The target is the 2-O-methyltransferase NoeI from Alphaproteobacteria.

Target sequence: MNADTMLHPKKKHRLQIAEKGGPMGAVARLSKYSERRGAVLDVGVNRGTMALHLCRLFCDMPIHLIEPIPAQCDYVRERFARFPTVEVHQMALSHETGQSDFHLADHVGSSSLFTNTGDEAAQHSGHSTAETITVETNRLDDWCAANAVDHIACMKLDTQGSEFNILTGAQDLLSRDAIDIIMLEWFAIPHYDGVPLLDEILTLMRGHGYLLYDIFPSRRLKNGQLRFGDAVFISETFRKTRLPAAQGT

Starting minibinder: MSKEDRVERELMGLLDLYDALSSLRQDVIDELSDSGDEELFRASMKAVDEAMDKVASKLIKLVRDNN

All structures and binding outcomes here are computed rather than measured, so read them as predictions.

## Round 1: Asp19Trp

Binder Asp19, on helix 1, forms a salt bridge with target Lys20. With Asp19Trp, predicted association is strongly disfavored relative to the parent sequence, meaning the best design so far. The variant has no reliable binding pose, plausibly because a bulky neutral ring replaces a charge partner. Asp19 stays.

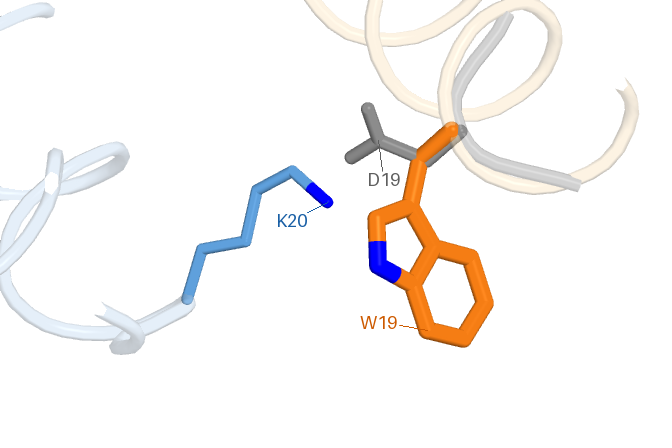
Asp19Trp overlaid on the parent's pose near target Lys20, with the old side chain gray, the new one orange and the target blue. These views use one predicted model apiece and draw its polar contacts as dashes; the description keeps to bonds found in a majority of the models.

## Round 2: Arg25Ser/Asp30Trp

On helix 1, Arg25 hydrogen-bonds to the backbone of target Val108, close to the like-charged target Arg47. Binder Asp30 pairs with target Arg219 and Arg227. With both swaps, the binder likely ranks below the parent, so they are dropped.

Ser25 only grazes target His107, and Trp30 lies against target Leu221 and Lys222. Binder Ser33 gains a hydrogen bond to target His124, while binder Ser23 loses its backbone bond to Arg219. The lost polar pairings probably outweigh the gains, though either swap could be responsible.

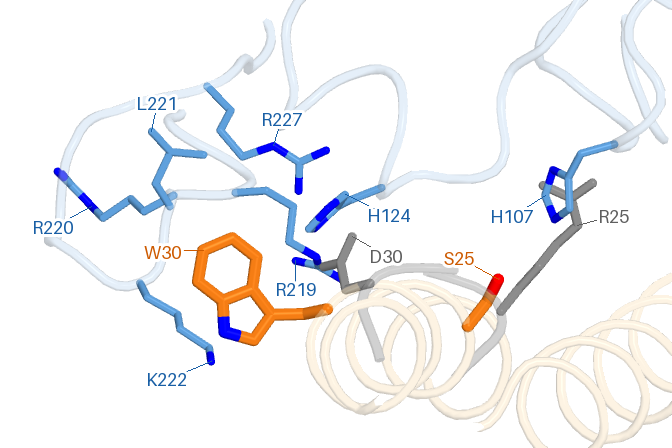
Arg25Ser/Asp30Trp with target His107, Arg219, Leu221, Lys222 and Arg227.

## Round 3: Ser33Gly

Ser33, in the loop between the binder's helices, brushes target Gln123 through Gly126. Once Ser33Gly is introduced, the modeled interaction persists essentially unaltered. Gly33 makes no lasting contact, suggesting the serine contributes little. The parent stands.

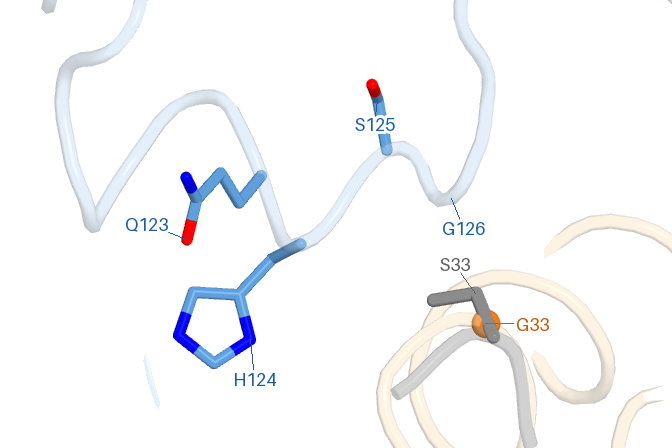
Ser33Gly beside target Gln123, His124, Ser125 and Gly126.

## Round 4: Tyr18Lys

Tyr18, on helix 1, rests against target Arg47 and Thr49. The lysine variant is predicted to underperform the parent by a wide margin and is discarded. No dependable pose emerges. Likely the swap both removes aromatic packing and puts a repelling positive charge beside Arg47.

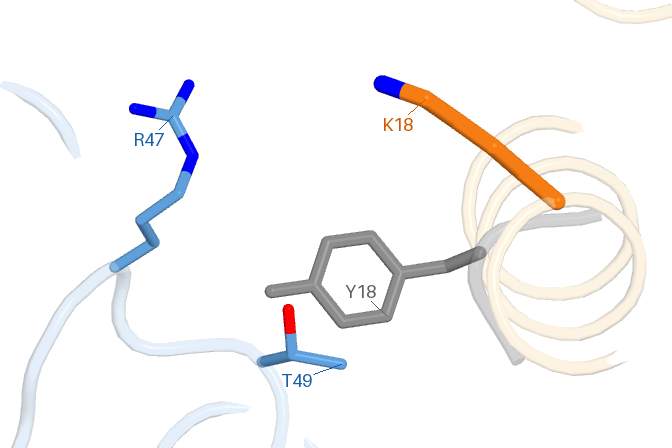
Tyr18Lys with target Arg47 and Thr49.

## Round 5: Met12Gln/Ala56Val

Met12 on helix 1 contacts target Gln16 and Ile17, and Ala56 on helix 2 sits against target Arg47. Together the swaps are likely detrimental to binding, and neither is kept.

Gln12 shifts to target Lys20, and Val56 touches target Arg47 and Arg79. Binder Phe41 and Asp53 also pick up target His107 and Tyr75, respectively. Losing hydrophobic cover on Ile17 could explain the drop, as could extra bulk at position 56.

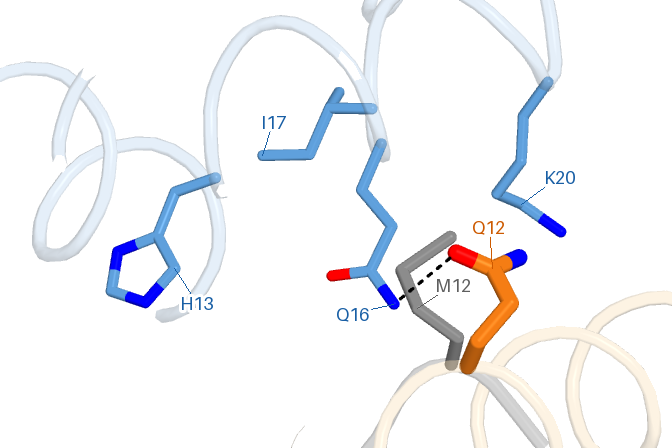
Met12Gln with target His13, Gln16, Ile17 and Lys20.

## Round 6: Glu4Asp/Arg42Met

Glu4 on helix 1 has no consistent partner, and Arg42 on helix 2 just reaches target Asp106. In silico, the variant's affinity is on par with that of the parent, which stays. Asp4 meets target Pro9 and Met42 skims target His107, contacts apparently too marginal to matter.

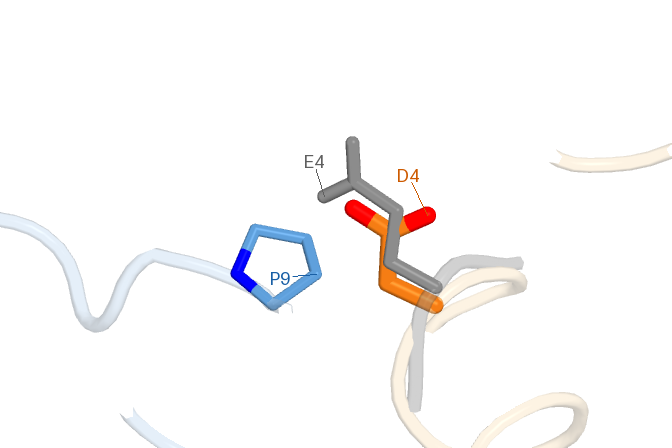
Glu4Asp near target Pro9.

## Round 7: Ile60Ser/Arg64Tyr

On helix 2, Ile60 nestles among target Leu52, Arg79, Phe80 and Phe83. Binder Arg64 lies against Phe83 and the like-charged target Arg82. For the binder carrying both swaps, predicted association is level with the parent, and they are not adopted.

Ser60 keeps only a faint contact with Arg79, and Tyr64 leans on Arg82. Elsewhere, binder Val7 and Leu11 gain target Met6, binder Asp5 hydrogen-bonds to target His13, and binder Met12 loses target Gln16. Reduced repulsion and the new contacts may offset the lost packing.

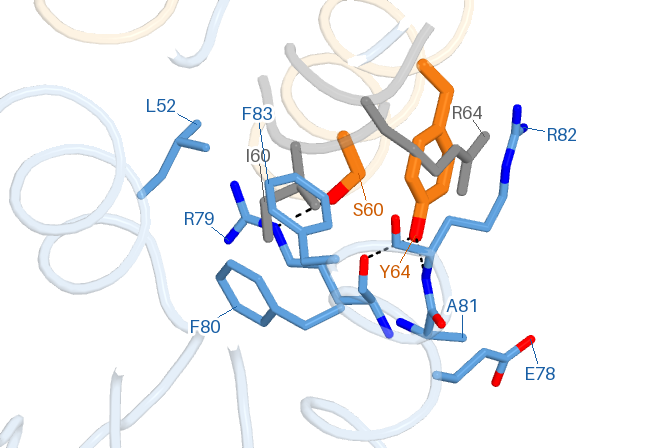
Ile60Ser/Arg64Tyr with target Leu52, Arg79, Phe80, Arg82 and Phe83.

## Round 8: Glu8Leu/Leu59Ile

Glu8 on helix 1 hydrogen-bonds to target His13 and forms a salt bridge with target Arg56. Leu59 on helix 2 lightly touches target Thr49 and Leu52. With these swaps, the binder likely ranks below the parent, so both are left behind.

Leu8 rests on target Lys12, His13 and Gln16, while Ile59 keeps the same light contacts. The loss of Glu8's polar bonds is the likelier cause, but it is not tested alone.

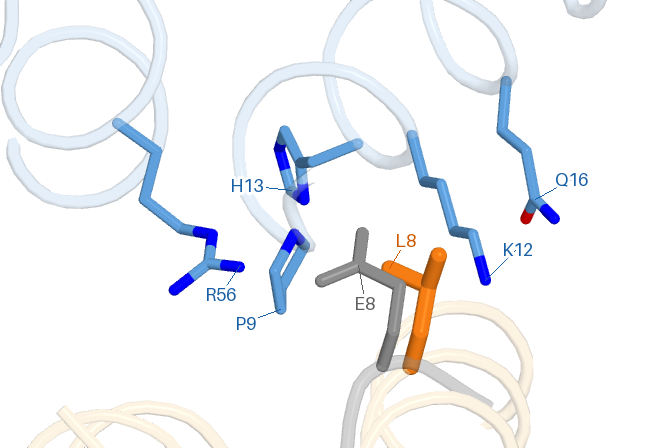
Glu8Leu with target Lys12, His13, Gln16 and Arg56.

## Round 9: Asp5Arg/Ala56Lys

Asp5 on helix 1 grazes target Lys12, and binder Ala56 abuts target Arg47. Once both swaps are introduced, the predicted interaction weakens sharply, and the parent is retained. The variant finds no convincing pose. Each swap puts positive charge near a basic target residue, so repulsion is a reasonable guess, perhaps with crowding at position 56.

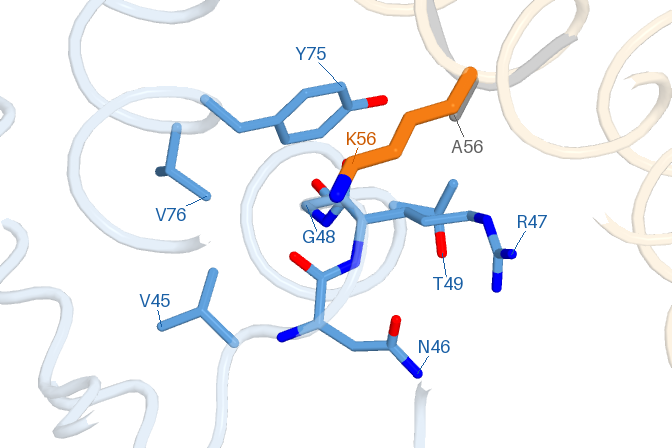
Ala56Lys overlaid on the parent's pose near target Arg47, Gly48, Thr49 and Tyr75.

## Round 10: Arg9Gln

Arg9, on helix 1, makes no stable contact with the target. In computed binding, Arg9Gln matches the parent and is not carried forward. Gln9 is equally uninvolved, as expected outside the interface, and a new contact between binder Phe41 and target His107 brings no evident benefit.

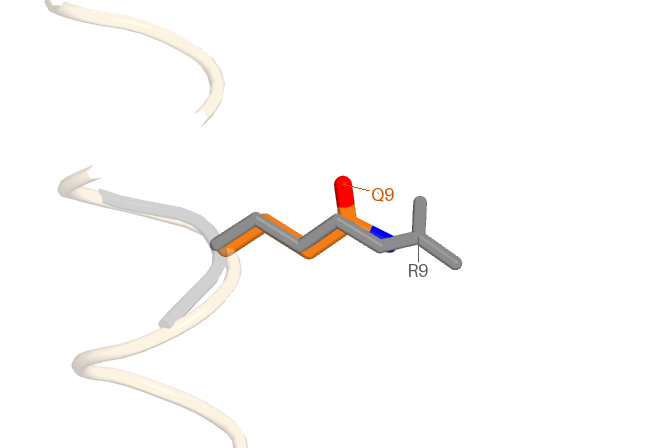
Arg9Gln, with no target residue near enough to draw.

## Round 11: Asp30His/Ile60Glu

Binder Asp30 bridges target Arg219 and Arg227, while binder Ile60 covers the patch around target Leu52, Phe80 and Phe83. The pair of swaps is likely very detrimental to binding and is dropped.

No trustworthy pose results. Histidine removes the negative charge facing the arginines, and glutamate brings a charge to a largely hydrophobic surface, probably a harsher change than round 7's neutral serine. Either or both could be responsible.

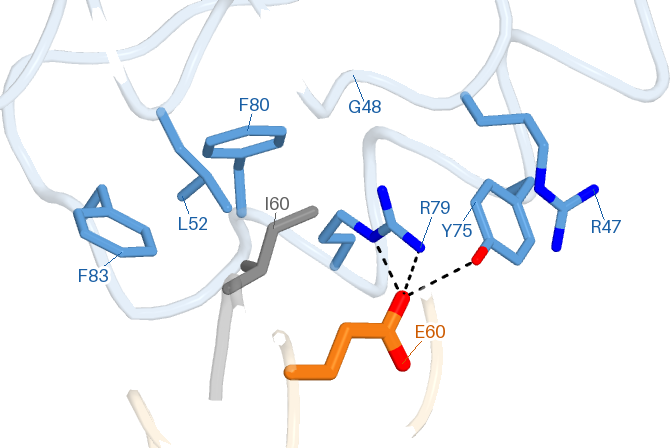
Ile60Glu with target Leu52, Arg79, Phe80 and Phe83.

## Round 12: Glu4Tyr

Binder Glu4, near the start of helix 1, holds no steady target contact. In silico, Glu4Tyr improves affinity, and the variant becomes the parent sequence.

Tyr4 packs against target Asp4, Thr5, Met6, Lys10 and His13, and hydrogen-bonds to the Lys10 backbone. Binder Val7, Glu8 and Leu11 also settle onto Met6. The large ring seems to engage the target's N-terminal segment in a way that neither glutamate nor aspartate can.

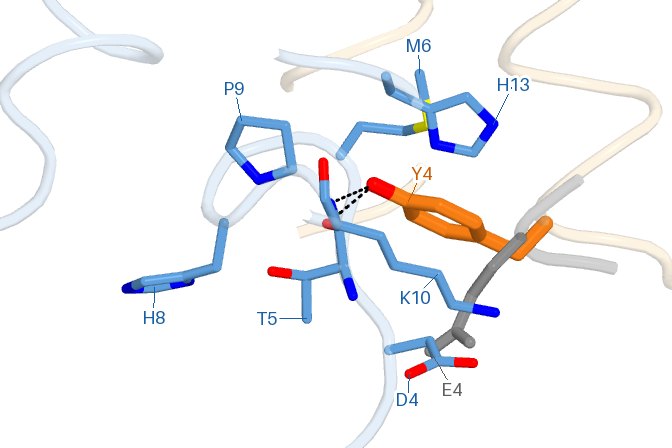
Glu4Tyr with target Asp4, Thr5, Met6, Lys10 and His13.

## Round 13: Ser33Gly/Arg64Ala

Binder Ser33 now rests on target Gly126, and binder Arg64 still lies against target Arg82 and Phe83. For the double variant, predicted association is on par with the Tyr4 parent, which stays.

Gly33 loses contact, while Ala64 keeps both neighbors and adds a backbone hydrogen bond to Arg82. Binder Ser57 gains target Arg79, but binder Val7 and Glu8 leave target Met6. Any relief of repulsion may be small or canceled by these shifts.

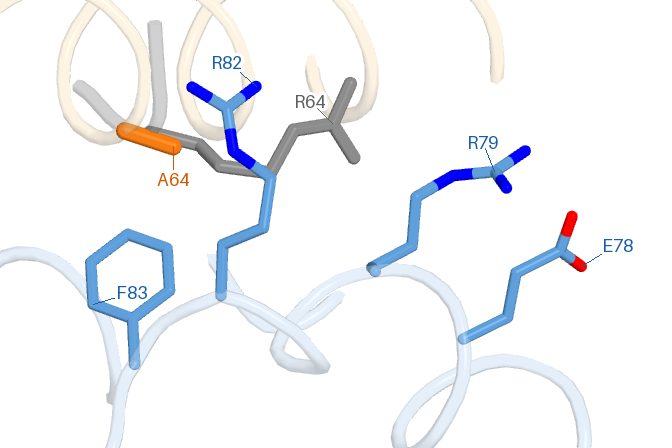
Arg64Ala with target Glu78, Arg79, Arg82 and Phe83.

## Round 14: Asp34Asn/Asn67Met

Asp34 in the binder's loop brushes target His124, and the binder's C-terminal Asn67 touches target Leu7. With both swaps, the binder likely ranks above the parent, and both carry forward.

Asn34 only skims target Glu120 and Gln123, whereas Met67 spans target Leu7, Arg82 and Phe83. Added hydrophobic packing by methionine is the more plausible explanation, though neither swap is tested separately.

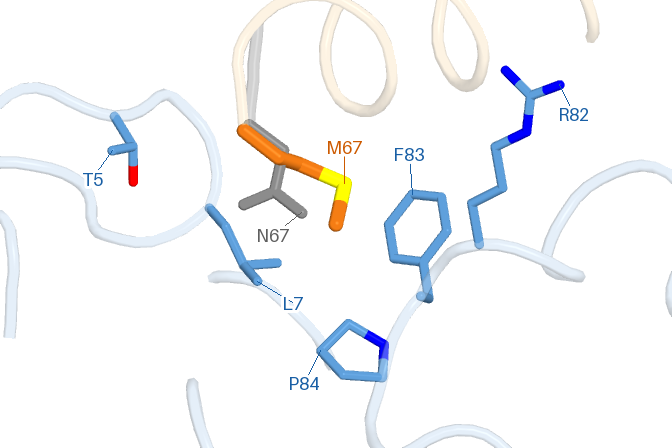
Asn67Met with target Leu7, Arg82, Phe83 and Pro84.

## Round 15: Leu59Ala/Arg64Ala

On helix 2, Leu59 makes glancing contact with target Thr49 and Leu52, and Arg64 sits against target Arg82 and Phe83. Once both alanines are introduced, the modeled interaction strengthens, and they are kept.

Ala59 just reaches Leu52, and Ala64 retains its packing without the charge conflict. Binder Leu15 moves from target His53 to Thr49, and binder Met12 loses target Gln16. Binder Asp53 and Ile60 gain packing on target Arg47 and Leu52, respectively. Smaller side chains may let the helix seat better. Since Arg64Ala brings no gain in round 13's pairing, the benefit may depend on Ala59 or on the newer parent.

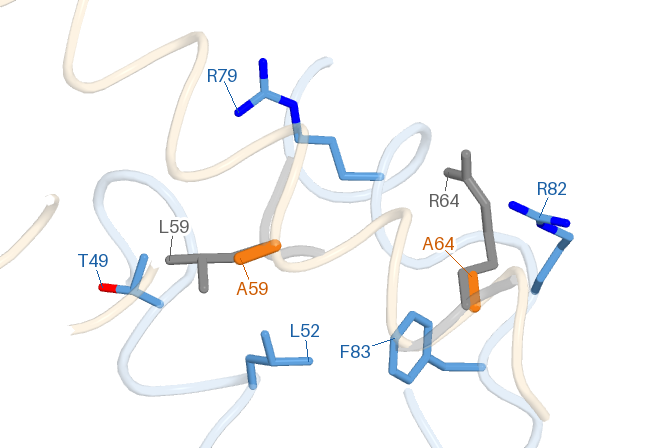
Leu59Ala/Arg64Ala with target Thr49, Leu52, Arg79, Arg82 and Phe83.

## What the predictions favor

The best design overall carries Glu4Tyr/Asp34Asn/Leu59Ala/Arg64Ala/Asn67Met. It has a confidently modeled interface and is predicted to bind far better than the start.

Final sequence: MSKYDRVERELMGLLDLYDALSSLRQDVIDELSNSGDEELFRASMKAVDEAMDKVASKAIKLVADNM

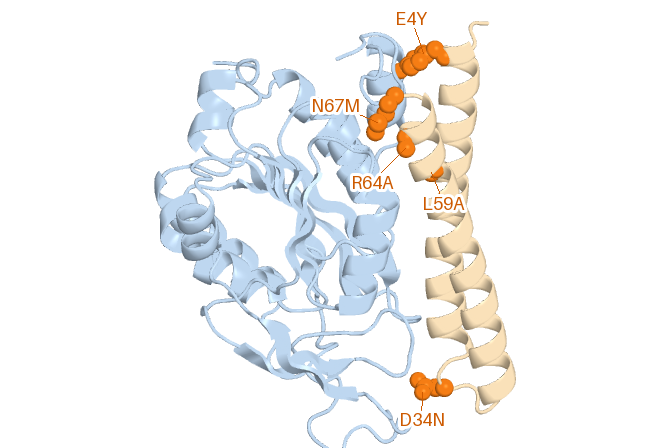
The final complex, with the target pale blue, the binder pale orange and side chains that differ from the start as orange spheres.

This face of NoeI is rich in basic residues, and the predictions favor acidic partners for them. Binder Glu8 pairs with target Arg56, Asp16 and Asp19 with target Lys20, Asp27 with target Arg219, Asp30 with target Arg227, and Asp49 and Asp53 with target Arg47. Of these acids, only Asp19 is tested alone.

Single swaps also support tyrosine at binder position 18, against target Arg47 and Thr49, and at position 4, against the target's N-terminal segment. Paired swaps more tentatively favor alanine at 56, 59 and 64, an uncharged residue at 60, and methionine at 67 near target Leu7 and Phe83. Binder positions 9 and 33 appear tolerant. The models argue against adding positive charge beside the target's lysines and arginines, trading salt bridges for hydrophobic bulk, or putting a charge into the patch formed by target Leu52, Phe80 and Phe83.